# Substitutions in a minibinder against MreC

The target is the cell shape-determining protein MreC from Enterococcus faecium.

Target sequence: MSLLVSPDSWQDMLIVDKVSKDGIEANMAVMSQKGLIGRVIEVNTASSKIELLSSSNESSNHFPVRVSSANGEAFGLLKNYDEKLHALVVTQLTGDTDIKEGDVVQTSGLGGNSPANLPIGTVIKTKPDSYGLDREVYVKPYAEMYDVSVVTIVQRLAED

Starting binder: DNNTLRVYSELLRDGDRPVLRYRIEQGDRVLSADARELERRGDLYYYAPEFNGYRFLFIFRVRQ

Predicted complex (target, then binder):
């Protein structure tokens, strides 16, 4: 049993030697000391795969989030990581709530086993998406994505 | 806000005996805080508490 961490996995993925009989399920949140670093995306017979939030794989980083502003909340999806800005990118935001620099971003708890209210980071800017139909929210993460000496997998229990 | 779930942890080392010191908070409420000497399980150490409707699984690896 081992937590397998390699330099190549810092780009996209961590593989842990824990599976469903150890209580690990897909979409569980993975935390460092400062905040969210990723989620469980695959649980195999002998291992589980964790995708880091710093992954630039657009097809897999759709973590449900909420943004808390002075005038309410907006819900969206953490879709991407912008390596130039060192920022997470949130898209598909609900409504027209005004989102400003410094607004707090947390997990929303939508989408299965991932609990709500886990800290992610703060807004650094917004801009229209590439189609002009929605906006993109750029978020400075609290967590150092490559500091994985201790990780915490968090699950909200349905009845307890 | 009042529902934010925060997990603080640090690994204390006393020779070959790692001690996990942790605190789990929700808002300004402390759900659990403890310091535990961890038992080695291969190259990894585990502690899996359940508090207040959440399951946590602390996993760490001694860096070398």
């Amino acid at each position: 049993m081992s937590l397998l961490v390699s330099p190549d996995s810092w780009q996209d993925m961590l593989i842990v030697d824990k599976v469903s009989k150890d209580g690990i399920e897909a979409n569980m949140a993975v935390m460092s000391q400062k905040g969210l670093i990723g989620r469980v995306i695959e649980v195999n017979t002998a291992s589980s795969k964790i995708e880091l939030l710093s992954s630039s794989n657009e097809s897999s980083n759709h973590f449900p989030v909420r943004v808390s502003s002075a005038n309410g909340e907006a819900f969206g999806l953490l879709k991407n990581y912008d390596e130039k800005l060192h920022a997470l990118v949130v898209t598909q935001l609900t409504g027209d709530t005004d989102i400003k620099e410094g607004d707090v971003v947390q997990t929303s708890g939508l989408g299965g086993n991932s609990p709500a209210n886990l800290p992610i980071g703060t807004v650094i800017k917004t801009k229209p998406d590439s189609y002009g139909l929605d906006r993109e929210v750029y978020v400075k993460p609290y967590a150092e994505m490559y500091d994985v000496s201790v990780v915490t997998i968090v699950q909200r229990l349905a009845e307890d | 806000d009042n529902n934010t779930l925060r997990v603080y942890s640090e690994l204390l080392r006393d020779g070959d005996r790692p001690v996990l010191r942790y605190r789990i908070e929700q808002g300004d409420r402390v759900l659990s805080a403890d310091a535990r000497e961890l038992e080695r399980r291969g190259d990894l150490y585990y502690y899996a508490p359940e508090f207040n409707g959440y399951r946590f699984l602390f996993i760490f690896r001694v860096r070398q």

All structures and effects on binding described here are computed predictions, not laboratory measurements.

## Glu10→Gln

Glu10, in the binder's first strand, grazes target Gln33. How would a candidate carrying Glu10→Gln fare against the parent, meaning the best design so far?

Likely on par, so Glu10 stays. The candidate cannot be placed on the target with confidence, leaving the glutamine's contacts unknown.

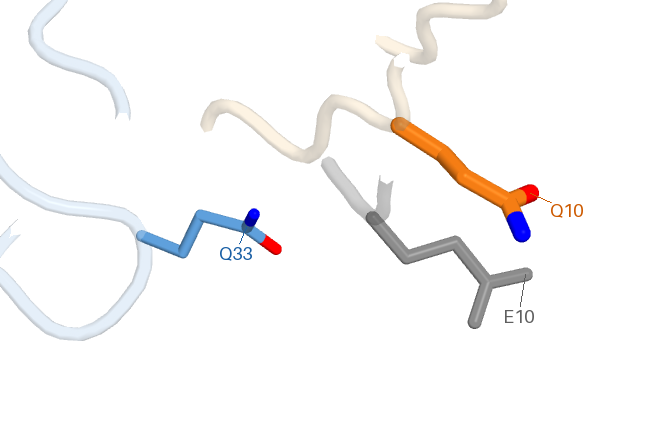
Glu10→Gln near target Gln33, with the old side chain gray, the new one orange and target residues blue. Here and below, any dashes link polar atoms that lie close in one sampled model; only those that persist from model to model count as bonds in the text.

## Gly53→Gln

Binder loop residue Gly53 shares a backbone hydrogen bond with target Leu157. True or false: Gly53→Gln strengthens predicted binding.

False; it is essentially unchanged, and the parent stands. Glutamine keeps the bond, which needs no particular side chain, although binder Tyr54 stops resting against target Arg156.

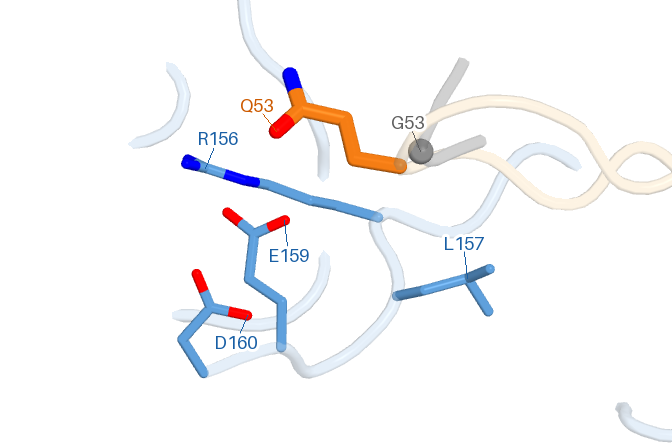
Gly53→Gln with target Arg156, Leu157, Glu159 and Asp160.

## Asn3→Asp

Asn3, in a binder loop, only brushes target Asn117. Is Asn3→Asp an improvement over the parent?

No, it is predicted to be on par and is not kept. Aspartate sits more closely against Asn117, but neither that contact nor the added charge brings an evident benefit.

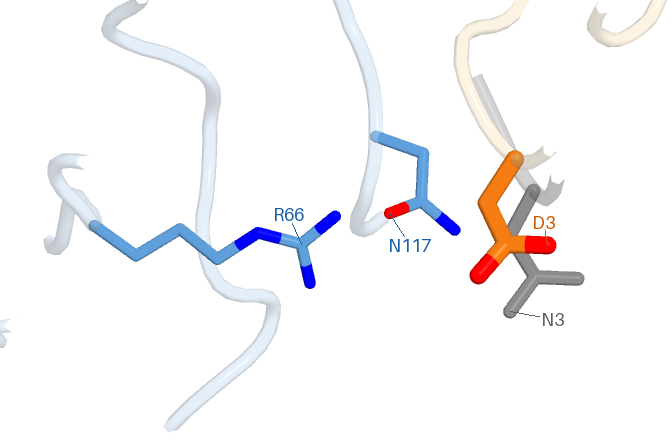
Asn3→Asp with target Arg66 and Asn117.

## Phe58→Trp

Phe58, in the binder's sixth strand, lies against target Thr152. Were the binder to carry Phe58→Trp, how would it fare?

Likely level with the parent, which is retained. Tryptophan keeps the contact and adds a hydrogen bond to Thr152, while binder Leu44 leaves target Ser2. The new bond may merely replace one with water.

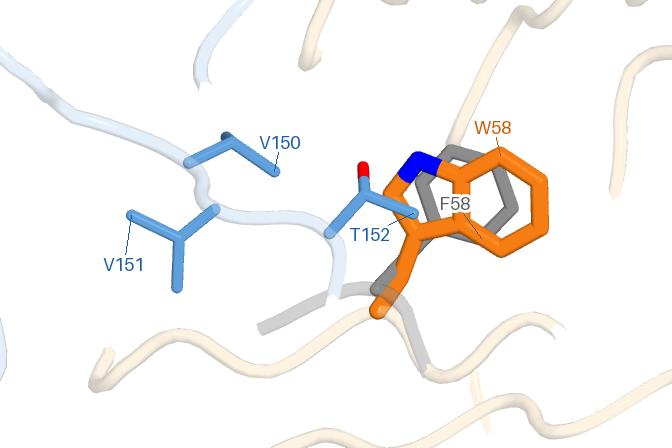
Phe58→Trp with target Val150, Val151 and Thr152.

## Gly53→Asn

The parent still has Gly53, bonded backbone to backbone with target Leu157. True or false: Gly53→Asn tightens modelled binding.

False; it hardly changes, so glycine remains. The bond survives as it does with glutamine, suggesting that this position contributes mainly through its backbone.

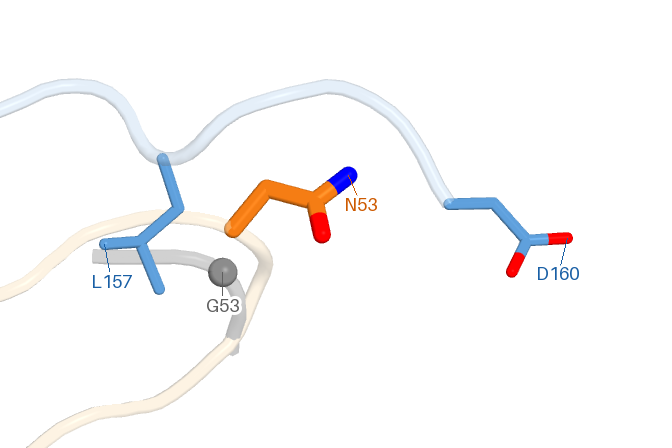
Gly53→Asn with target Leu157 and Asp160.

## Leu5→Ala

Leu5, in the binder's first strand, nestles against target Leu118 and forms a backbone hydrogen bond with target Asn117. Does Leu5→Ala improve on the parent?

No, it is a predicted step backward, and Leu5 stays. No reliable bound arrangement emerges, so the new contacts are unknown. Alanine's methyl group is plausibly too short to replace leucine's hydrophobic contact.

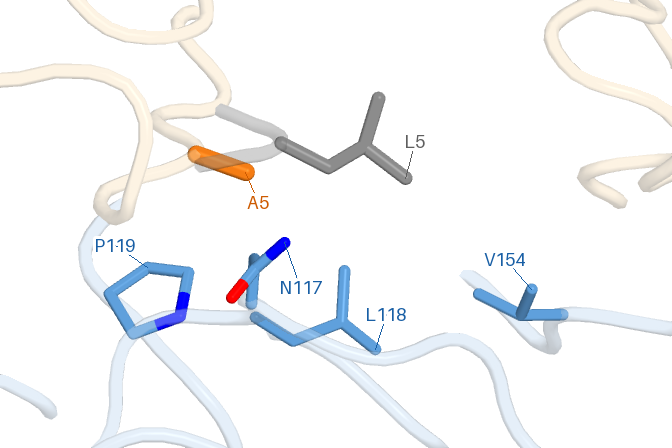
Leu5→Ala with target Asn117, Leu118, Pro119 and Val154.

## Tyr46→Val

Tyr46, in the binder's fifth strand, leans on target Lys18. How would Tyr46→Val compare with the parent?

It is predicted to bind better, and this candidate becomes the parent. Val46 meets target Asp22 instead, as does binder Leu57, while binder Leu44 loses touch with target Ser2. Valine is compact and suits a strand, so replacing the bulky ring may let the binder settle more comfortably against this target loop.

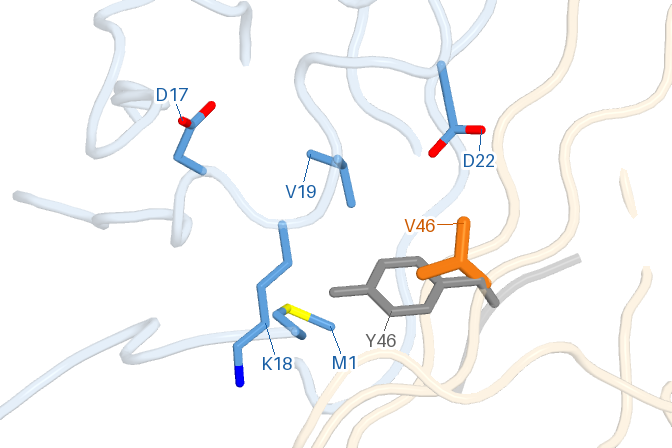
Tyr46→Val with target Met1, Asp17, Lys18, Val19 and Asp22.

## Phe60→Thr

Phe60, in the binder's sixth strand, rests on target Val150. True or false: adding Phe60→Thr to the Val46 parent strengthens predicted binding.

True, and by a large margin, so the parent now carries both substitutions. Thr60 hydrogen-bonds to the backbone of target Ser149. Binder Ser9, Leu11 and Leu20 close around target Val150, although Ser9 gives up a backbone hydrogen bond with target Gln33.

The ring may have been holding these neighbors away. The gain could come from the closer fit, the hydroxyl's new bond or both.

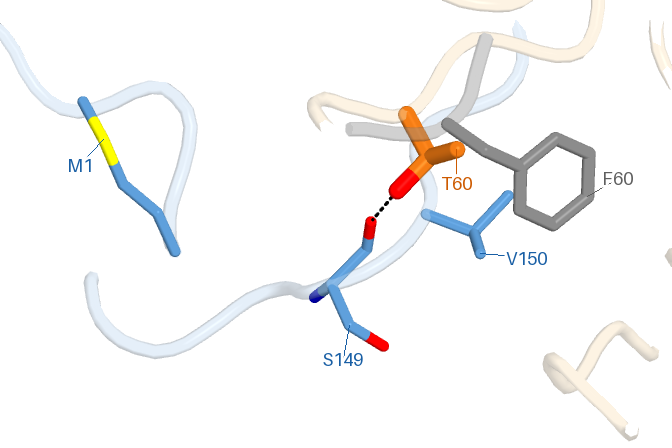
Phe60→Thr with target Met1, Ser149 and Val150.

## Arg41→Ser

In this parent, Arg41 of the fourth strand forms a salt bridge with target Asp22. Is Arg41→Ser an improvement?

No, modelled binding weakens, and Arg41 is retained. Short, neutral serine finds no lasting partner. Binder Leu57 and Ile59 gain contacts with target Gly23 and Lys18, respectively, but Ile59 loses its packing against target Val151, and binder Thr60 its bond to target Ser149. The salt bridge may help hold the wider interface in position.

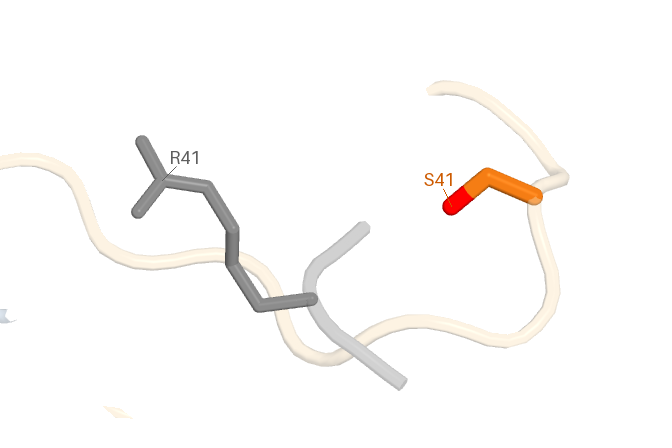
Arg41→Ser, with the old binder overlaid on the new pose and no target residue close enough to draw.

## Val7→Ile

Val7, in the binder's first strand, touches target Thr152. Were the binder to carry Val7→Ile, how would it fare?

Likely about as well as the parent, so valine stays. The larger isoleucine reaches target Met31 as well as Thr152. Binder Ser9 and Ile59, however, lose their packing against target Val150 and Val151, respectively, perhaps cancelling any gain.

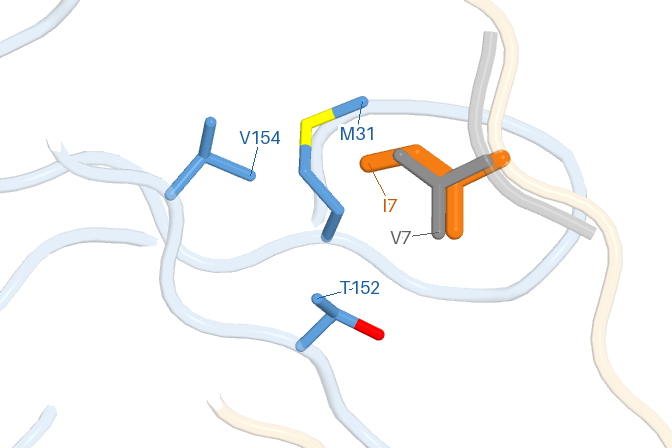
Val7→Ile with target Met31, Thr152 and Val154.

## Tyr54→Asp

Tyr54, in the binder's sixth strand, lies against target Pro115 and Arg156 and hydrogen-bonds to the latter. True or false: Tyr54→Asp raises predicted affinity.

False; it falls sharply, and the parent stands. Asp54 still touches Pro115 but loses both interactions with Arg156, and binder Thr4 no longer presses against target Gln106. A negative charge might seem a good match for arginine, yet no salt bridge appears. This site seems to need the reach and broad surface of the ring.

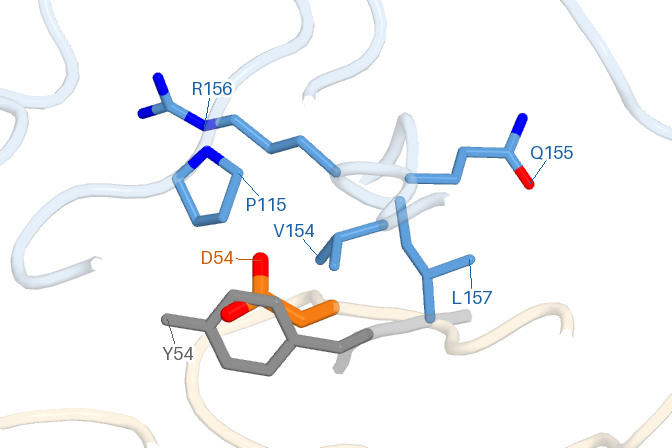
Tyr54→Asp with target Pro115, Val154, Gln155, Arg156 and Leu157.

## Arg17→Ala

Binder loop residue Arg17 makes no consistent contact with the target. Is Arg17→Ala an advance on the parent?

No, it is computed to be on par and is set aside. Alanine also lacks a partner, which probably explains the tie. Elsewhere, binder Leu44 meets target Val19, binder Arg61 hydrogen-bonds to the backbone of target Ile15, and binder Ile59 loses its packing against target Val151.

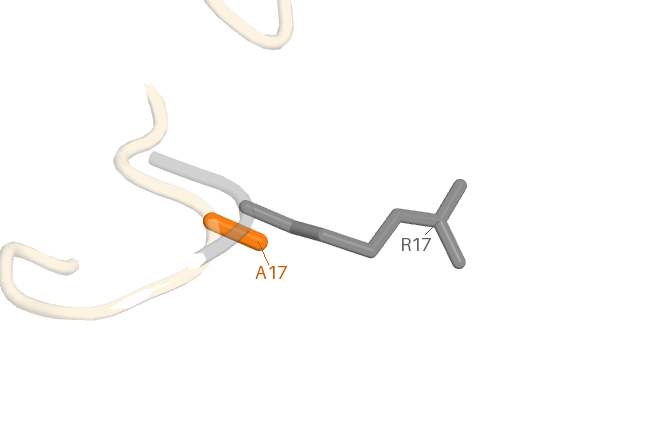
Arg17→Ala, with no target residue near enough to show.

## Val62→Glu

Val62, in a loop near the binder's end, has no stable partner on the target. How would a Val62→Glu candidate fare?

Likely on par, leaving the parent unchanged. Glutamate just skims target Met1 and gains no salt bridge. Binder Leu44 and Phe58 pick up contacts with target Asp17 and Val150, respectively, without apparent benefit.

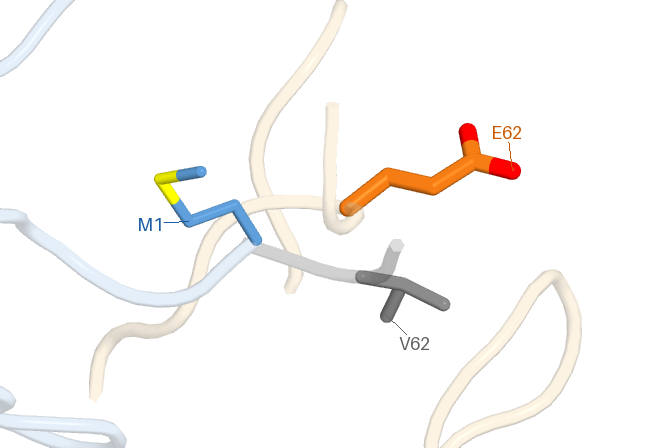
Val62→Glu with target Met1.

## Asn52→Ala

Asn52 sits in a binder loop without persistently touching the target. True or false: Asn52→Ala strengthens computed binding.

False; it stays much the same, and Asn52 is kept. Alanine does not engage the target either, so this side chain probably matters little. Binder Phe58 now reaches target Val150, and binder Arg61 reaches target Leu3.

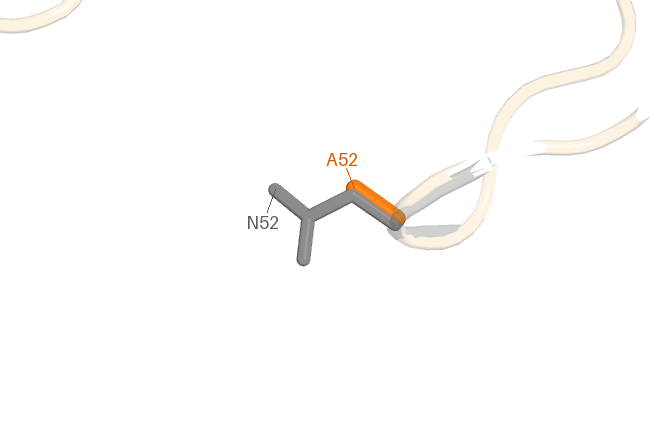
Asn52→Ala, with no target residue within drawing range.

## Asp1→Ser

Asp1, at the binder's tip, holds no regular target contact in the current parent. Is Asp1→Ser an improvement?

No, the prediction is a tie, so aspartate remains. Serine is similarly unengaged, while binder Phe58 gains contact with target Val150. The starting design's salt bridge from Asp1 to target Arg66 is already absent in the parent, which may be why the charge is dispensable.

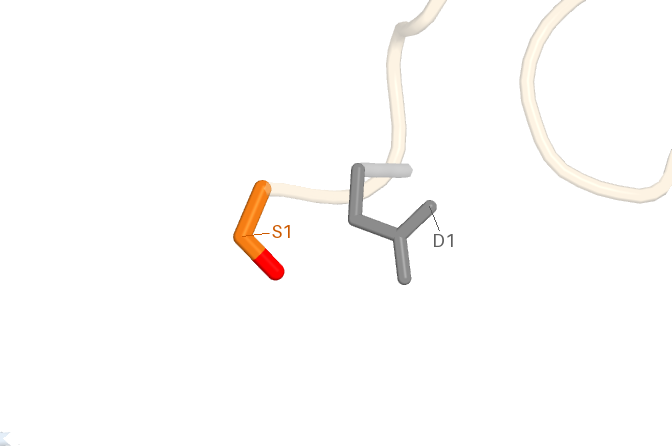
Asp1→Ser, with the old binder superimposed on the new pose and no target residue near enough to draw.

## Asn3→Gln

In the current parent, loop residue Asn3 rests against target Asn117. Were the binder to carry Asn3→Gln, how would it compare?

Likely on par, and the substitution is not adopted. Glutamine keeps that contact, and binder Phe58 again meets target Val150. Together with the aspartate result, this suggests that the position accepts several polar side chains.

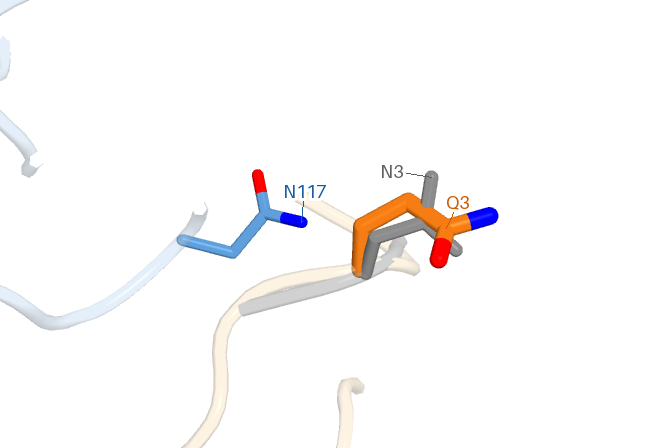
Asn3→Gln with target Asn117.

## What MreC wants from a binder

The best design carries Tyr46→Val and Phe60→Thr. It is predicted to bind far better than the starting design, and its interface is modelled with confidence.

Final binder: DNNTLRVYSELLRDGDRPVLRYRIEQGDRVLSADARELERRGDLYVYAPEFNGYRFLFITRVRQ

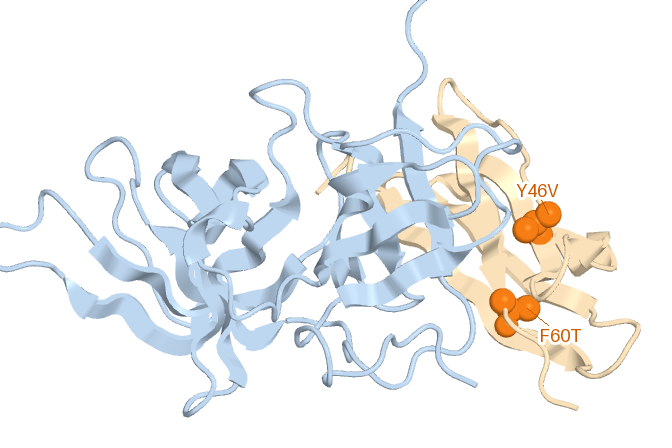
The final complex, with the target pale blue, the binder pale orange and the substituted side chains, Val46 and Thr60, as orange spheres.

The predictions favor a binder whose sixth strand pairs with the target strand running from Val151 to Arg156. Binder Arg55, Leu57 and Ile59 make backbone hydrogen bonds to target Gln155, Ile153 and Val151, while binder Phe56, Leu57, Phe58 and Ile59 supply hydrophobic packing.

Around that pairing, they favor tyrosine at binder position 54 against target Pro115 and Arg156, a leucine-sized hydrophobic group at 5 against target Leu118, and a long, positive side chain at 41 facing target Asp22. Compact, branched residues are preferred to the original rings at 46 and 60, with threonine at 60 bonding to the target backbone and apparently leaving room for its neighbors to surround target Val150.

The predictions argue against shortening binder Leu5 to alanine, trading Arg41 for serine or replacing Tyr54 with aspartate. They show no clear reward for extra bulk at binder positions 7 and 58, or for the loop substitutions tried at 1, 3, 17, 52, 53 and 62, even where new contacts appear.